# Mutating a minibinder against L-ectoine synthase

The target is L-ectoine synthase from Halomonas.

Target sequence: MKVWSKSELRNSFQHVDNHNFDSYRLLVSDDGAQYSVHDTVIRSGETLNICYKHQEEFVYMVSGTGYVYDCFSGVRHELSPGVCYYLSIGDEHELHAITDLRGICVFTPPTRGDEVHDDTGGYPAINDLVE

Starting binder sequence: SRAANAFAVRLLKGDRQKVRDWQAHGRNPEAGEKLSRHLEEAIAYQVRENPDMSPEGRRLLAELQRLLKEVQ

A model of the two together, with the target as the first chain:
């Protein structure tokens, strides 16, 4: 059993803070779970083009407003507190923050915790999902 | 193989929903093109990873091919 606070992660490799977002990687692959968990704020007015080629993701919206655009269907989905969305591996989407948009993000397989999105809009593989 | 079939099942569920959403929301041409390429990649993966394809694997492949035709 492990207990920690978000504030203990400040100024560590598990805290990624840049122009686009402020993200605390709360649970990471080195912790030994089958998933990782991020607490991420996308800054107001930002748009991210995202395609995770090595992870599935579940997102729970904590606060703020925005929308996610599904690049395969052409559908815009409004985001507000309590809204959830799920991404299969390779689901190309755009994430649009109208206000600061905070979500809890669950990844499987787990992320290392220091990633920024690469040129393809995804995180690098740490443990490929192979079955 | 069992691993390849399990992967195809997960993809197929999401891909059915994507095709339904695309059809219901105006059949956006740019989204349809991306969805077609995605389905082509899923089909290629299923074929590559299942050289000795079981009856279940053949059924899964046929479903992916049917979804591709719905987008084309």
């Amino acid at each position: 059993m492990k207990v920690w606070s978000k504030s203990e992660l400040r100024n560590s490799f598990q805290h990624v803070d840049n122009h686009n977002f402020d993200s605390y990687r709360l649970l990471v692959s080195d912790d030994g779970a089958q998933y990782s968990v991020h607490d991420t704020v996308i800054r107001s007015g930002e748009t991210l083009n995202i395609c995770y080629k090595h992870q599935e993701e579940f997102v729970y919206m904590v606060s703020g407003t925005g929308y996610v655009y599904d690049c395969f269907s052409g559908v815009r989905h409004e985001l507000s507190p309590g809204v959830c969305y799920y991404l299969s591996i390779g689901d190309e989407h755009e994430l649009h923050a109208i206000t600061d948009l905070r979500g809890i993000c669950v990844f499987t397989p787990p992320t290392r915790g220091d990633e920024v999105h690469d040129d393809t809009g995804g995180y690098p593989a740490i443990n490929d999902l192979v079955e | 193989s069992r691993a390849a079939n399990a992967f195809a099942v997960r993809l197929l569920k999401g891909d059915r929903q994507k095709v339904r959403d695309w059809q219901a929301h105006g059949r956006n041409p740019e989204a349809g093109e991306k969805l077609s390429r995605h389905l082509e990649e899923a089909i290629a993966y299923q074929v590559r990873e299942n050289p000795d394809m079981s009856p279940e694997g053949r059924r899964l492949l046929a479903e992916l091919q049917r979804l591709l035709k719905e987008v084309q």

All structures and outcomes here are computed predictions, and none has been measured.

## Step 1: D21T/W22F/H25N

Provided D21T/W22F/H25N is present, the binder's hold on the target is predicted to tighten greatly. In the binder's first helix, D21 sits near the like charge of target D70, whereas neutral T21 just grazes target D70 and S73. Binder W22 rests against target S73, while the smaller F22 only brushes target F72 and S73. N25 keeps the histidine's contact with target V75.

Elsewhere, binder R10 and K18 gain hydrogen bonds to target Y86 and S88 respectively, and binder H38 gains contact with target G90. Relief of charge repulsion is a plausible cause, though no mutation is isolated. This variant becomes the working design.

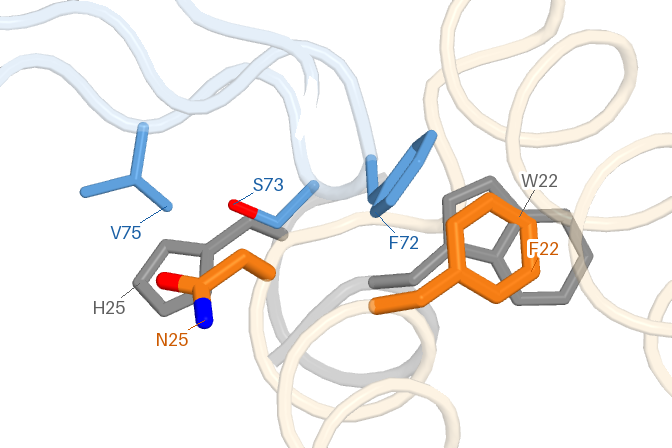
H25N and W22F near target F72, S73 and V75, with the old binder laid onto the new pose, old side chains gray, new ones orange and target residues blue. These views use one predicted model apiece and draw its polar contacts as dashes; the discussion ignores those that don't recur across predictions.

## Step 2: A31S/K34R/E41D

The A31S/K34R/E41D variant's predicted affinity falls sharply. In the working design's second helix, A31 nestles against target F72 and S73, K34 lies against target F72 and forms a salt bridge with target E92, and E41 pairs with target K53. The variant cannot be placed reliably on the target. Every charge is preserved, but serine adds a hydroxyl, arginine broadens the charged tip and aspartate shortens the reach. This step cannot tell which matters.

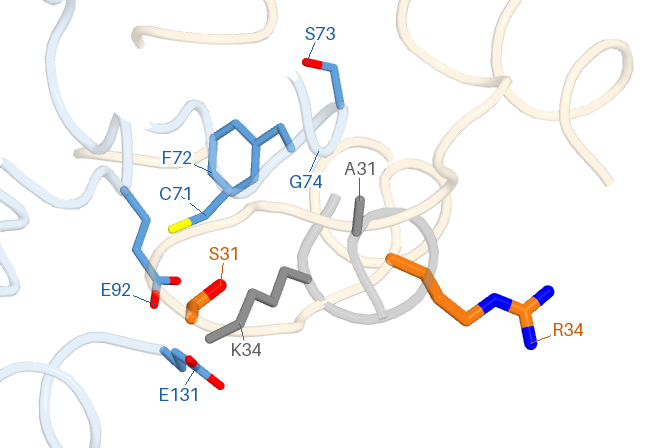
A31S and K34R laid onto the working design's pose, near target F72, S73 and E92.

## Step 3: F7R/A31Y/H38Q

F7R/A31Y/H38Q versus the working design: the variant is predicted to bind far more weakly. Beforehand, binder F7 in the first helix skims target E56 and I89, and binder H38 in the second meets target F72 and G90. Afterwards, no dependable binding arrangement emerges. Tyrosine may be too large for the alanine's place beside target F72 and S73, although losing either ring could also contribute.

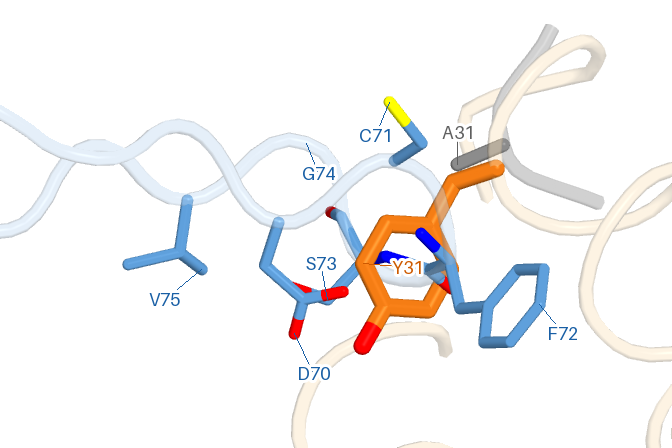
A31Y superimposed on the working design's pose, beside target D70 through V75.

## Step 4: A31N

A31N leaves the design a much weaker binder in the prediction. The alanine's methyl group fits against target F72 and S73, and with asparagine there the complex becomes uncertain. This mutation stands alone, so binder position 31 is itself sensitive. A larger, polar amide probably lacks room, or sheds water without finding a hydrogen-bond partner.

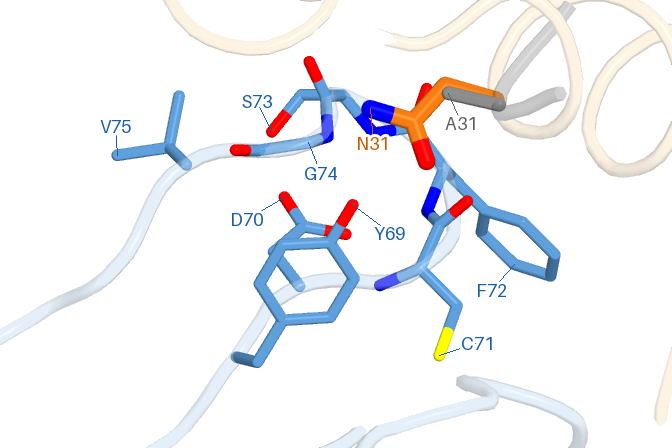
A31N laid onto the working design's pose, beside target Y69 through V75.

## Step 5: H38L

With H38L in place, the target is expected to be engaged far less well than by the working design. Binder H38 leans on target F72 and G90, while the leucine variant finds no convincing placement. Hydrophobicity alone seems insufficient here. The flat, partly polar imidazole may suit an aromatic ring and a glycine backbone better than a branched aliphatic group does.

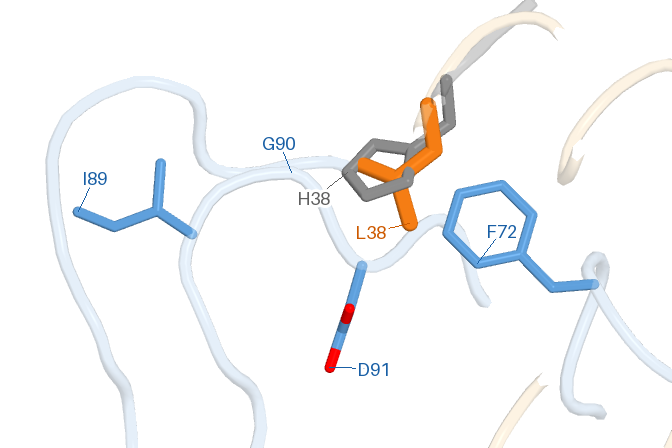
H38L overlaid on the working design's pose, near target F72, I89, G90 and D91.

## Step 6: F7L/A31G/L35F

Once F7L/A31G/L35F is present, the binder's modelled hold loosens greatly. In the working design, A31 and L35 both touch target F72 from the second helix, and F7 has only glancing contacts. The variant's contacts cannot be trusted. Glycine removes a methyl group and tends to destabilize helices, while phenylalanine may crowd target F72, but neither effect is separable from F7L.

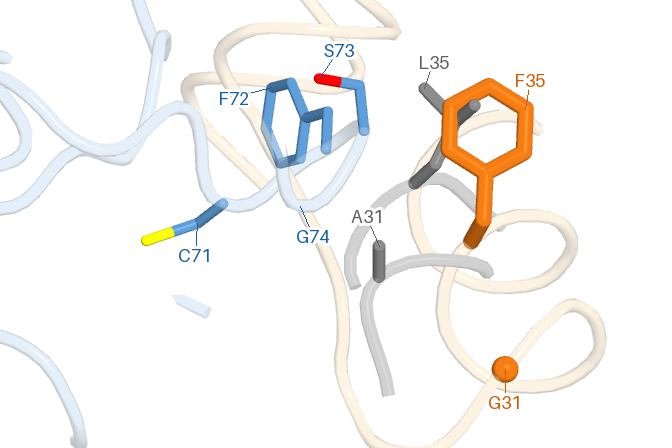
A31G and L35F laid onto the working design's pose, beside target C71 through G74.

## Step 7: D15E/A31P/R37E

The D15E/A31P/R37E variant's computed affinity drops steeply. Binder D15 and R37 have no persistent target contact to lose, so suspicion falls on A31P, which may distort the second helix where it meets target F72 and S73. The charge reversal at binder position 37 could also matter near this acidic surface. With the variant's placement unresolved, both remain inferences.

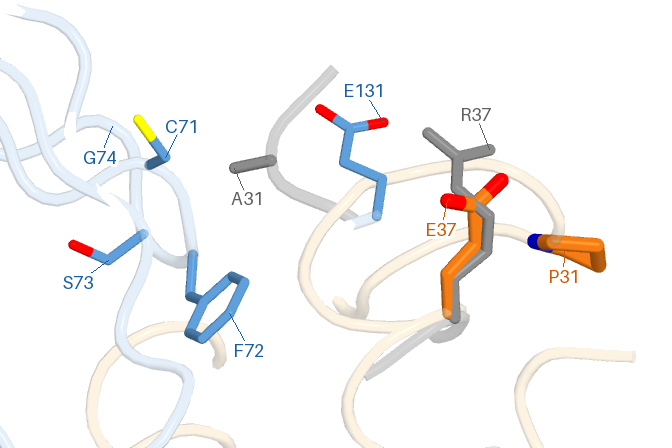
A31P and R37E superimposed on the working design's pose, with target F72, S73 and E131.

## Step 8: F7L/K18N/F22L

Set against the working design, F7L/K18N/F22L is predicted to bind far more weakly. Binder K18 lies along target F72, donates a hydrogen bond to target S88 and forms a salt bridge with target D91, whereas binder F7 and F22 make only light contact. The variant has no well-defined bound position. Short, neutral asparagine is unlikely to replace the lysine's reach and charge, though the leucines may share responsibility.

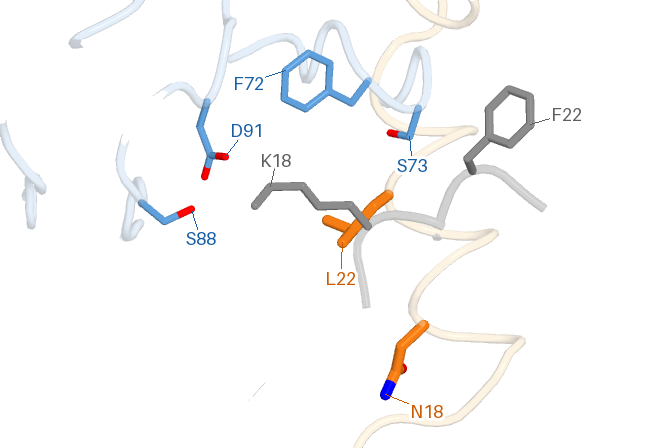
K18N and F22L laid onto the working design's pose, near target F72, S73, S88 and D91.

## Step 9: R10N

R10N leaves the design a weaker predicted binder. From the first helix, binder R10 forms a salt bridge with target E56 and a hydrogen bond with target Y86. N10 makes no lasting contact, presumably because it is uncharged and too short. The loss is clear, but milder than those from A31N or H38L.

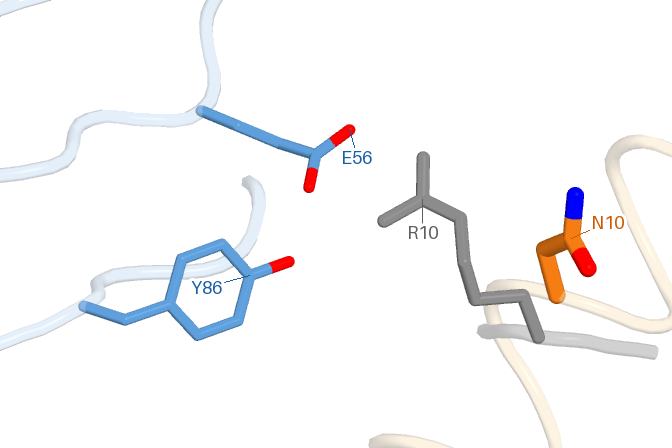
R10N with target E56 and Y86.

## Step 10: H38S

With H38S in place, modelled engagement of the target is far poorer than with the working design. Serine is probably too small to cover target F72 and G90 as histidine does, and no reliable complex results. Both a hydrophobic and a small polar replacement now fare badly, suggesting that the histidine's particular shape and chemistry matter.

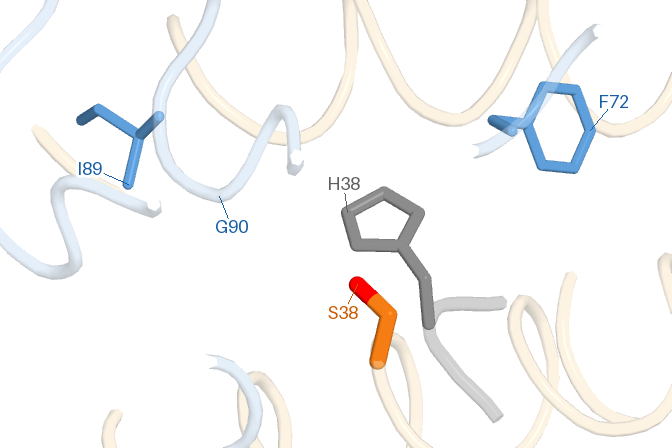
H38S with target F72, I89 and G90.

## Step 11: A31S/K34T/L35I

Provided A31S/K34T/L35I is present, the binder's hold is expected to loosen greatly. All three original residues touch target F72, and it is unclear where the variant sits. Threonine cannot reproduce the salt bridge from binder K34 to target E92. Both threonine and isoleucine also branch close to the backbone, which may alter how this helix face fits, but the individual effects are unknown.

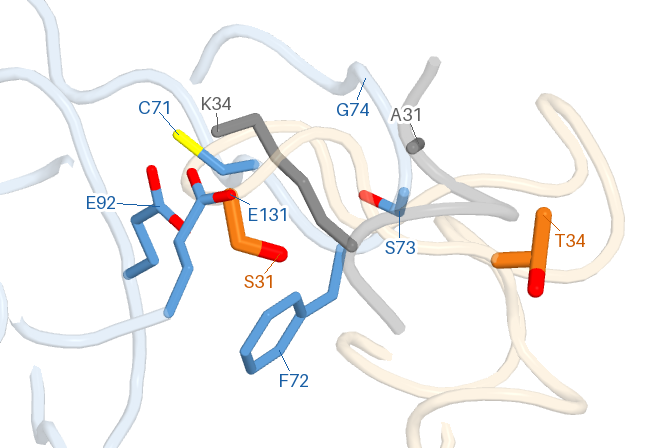
K34T and A31S overlaid on the working design's pose, near target F72, S73 and E92.

## Step 12: R10N/F22W/E41M

The R10N/F22W/E41M variant's predicted affinity decreases greatly. It gives up the charges that pair binder R10 with target E56 and binder E41 with target K53, and no credible arrangement remains. The loss exceeds that of R10N alone, so E41M, the return to tryptophan at binder position 22, or both probably add to it.

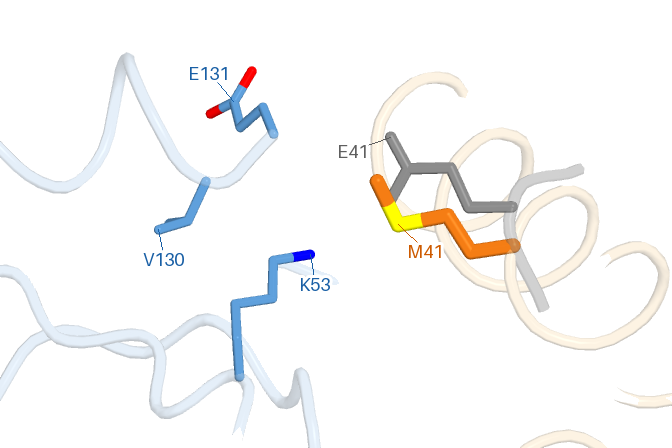
E41M laid onto the working design's pose, with target K53, V130 and E131.

## Step 13: L35A

L35A versus the working design: the variant binds far more weakly in the prediction. Binder L35 presses against target F72, and trimming it leaves the binding geometry uncertain. Alanine suits helices well, so the likelier cause is lost hydrophobic contact with the target's ring, perhaps with poorer packing inside the binder.

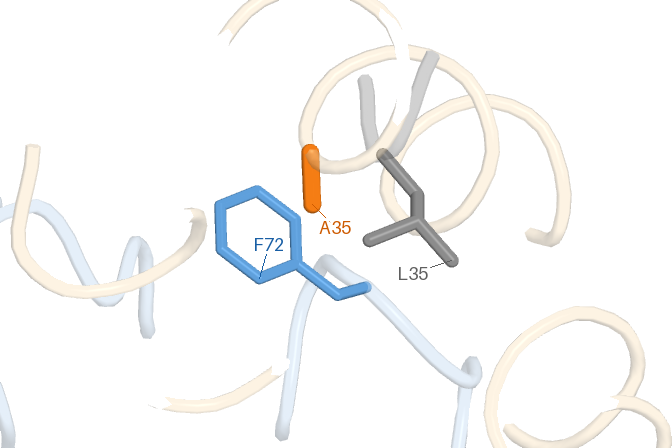
L35A superimposed on the working design's pose, beside target F72.

## Step 14: T21S/A31G/L35E

T21S/A31G/L35E makes for a much weaker binder, as modelled. Binder T21 makes only slight contact with target D70 and S73, while binder A31 and L35 help enclose target F72. The variant cannot be positioned with any certainty. A carboxylate beside that nonpolar ring is probably costly, consistent with L35A, although the other mutations may contribute.

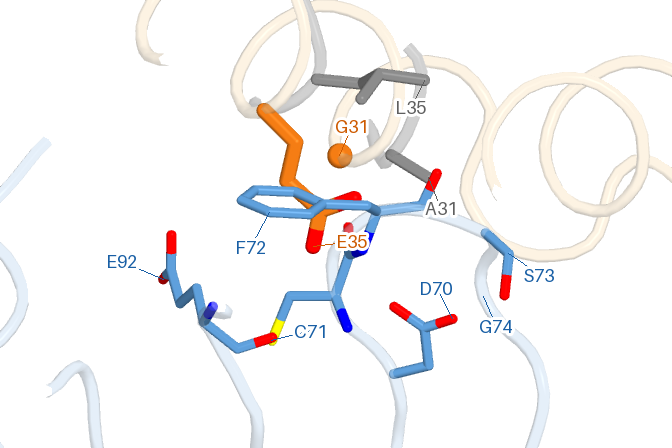
A31G and L35E laid onto the working design's pose, with target D70, F72, S73 and E92.

## Step 15: F22E/A31V/E41F

With F22E/A31V/E41F in place, the target is predicted to be engaged far less well than by the working design. Phenylalanine cannot keep the salt bridge from binder E41 to target K53, valine adds bulk beside target F72 and S73, and glutamate brings a charge toward that same loop. Any of these could explain the loss, and there is no trustworthy complex to distinguish them.

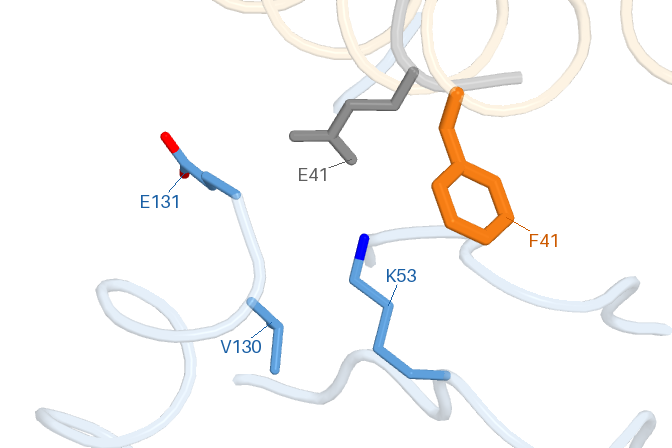
E41F overlaid on the working design's pose, with target K53, V130 and E131.

## Step 16: K34R

Provided K34R is present, the binder's hold is predicted to tighten. Like the lysine, R34 touches target F72 and E92 and forms a salt bridge with the latter. The binder shifts, however: its F7 and L11 settle against target I89, and its K18 gains a hydrogen bond to that residue's backbone, while its R10 loses the hydrogen bond to target Y86.

The unchanged partners at position 34 do not explain the gain, which may come from the shift. In hindsight, the loss in step 2 probably reflects A31S, E41D or the combination. K34R is carried into the working design.

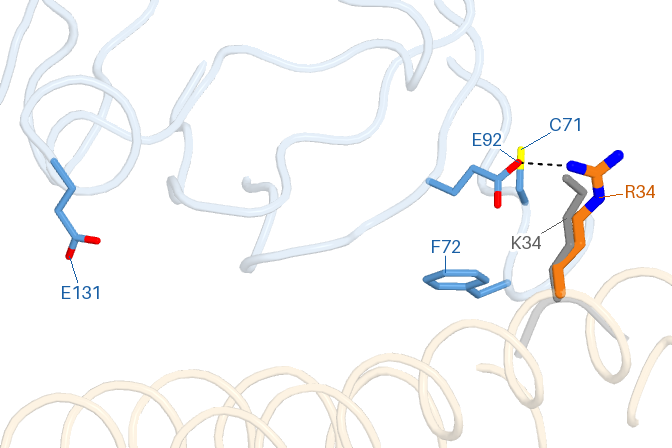
K34R with target C71, F72, E92 and E131.

## The resulting design

The best design carries D21T/W22F/H25N/K34R. Its interface is modelled with confidence, and it is predicted to bind far better than the starting design.

Final sequence: SRAANAFAVRLLKGDRQKVRTFQANGRNPEAGERLSRHLEEAIAYQVRENPDMSPEGRRLLAELQRLLKEVQ

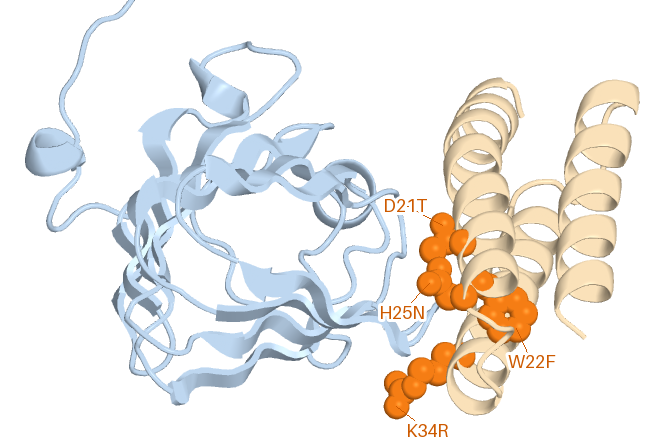
The whole final complex, with the target pale blue, the binder pale orange and the side chains changed by D21T/W22F/H25N/K34R as orange spheres.

## What this target wants from a binder

The predictions favor a binder that surrounds the target's loop residue F72, using binder K18, A31, R34, L35 and H38. Single mutations support a small alanine at 31, a substantial hydrophobic leucine at 35 and histidine at 38. Every variant altering position 31 fares much worse, though only asparagine is tested alone.

Around this center, the predictions favor long side chains of complementary charge: binder R10 for target E56, binder K18 for target D91, binder R34 for target E92 and binder E41 for target K53. Arginine outperforms asparagine at 10 and lysine at 34, while the evidence for 18 and 41 comes only from contacts and combined mutations. Nonpolar binder F7 and L11 cover target I89, and binder N25 meets target V75. Binder T21, F22 and N25 are favored as a group.

The predictions argue against adding bulk or polarity at binder position 31, shrinking L35, replacing H38 with leucine or serine, and removing the salt bridges. Negative charge at binder position 21, near target D70, or at 35, beside target F72, is probably also best avoided.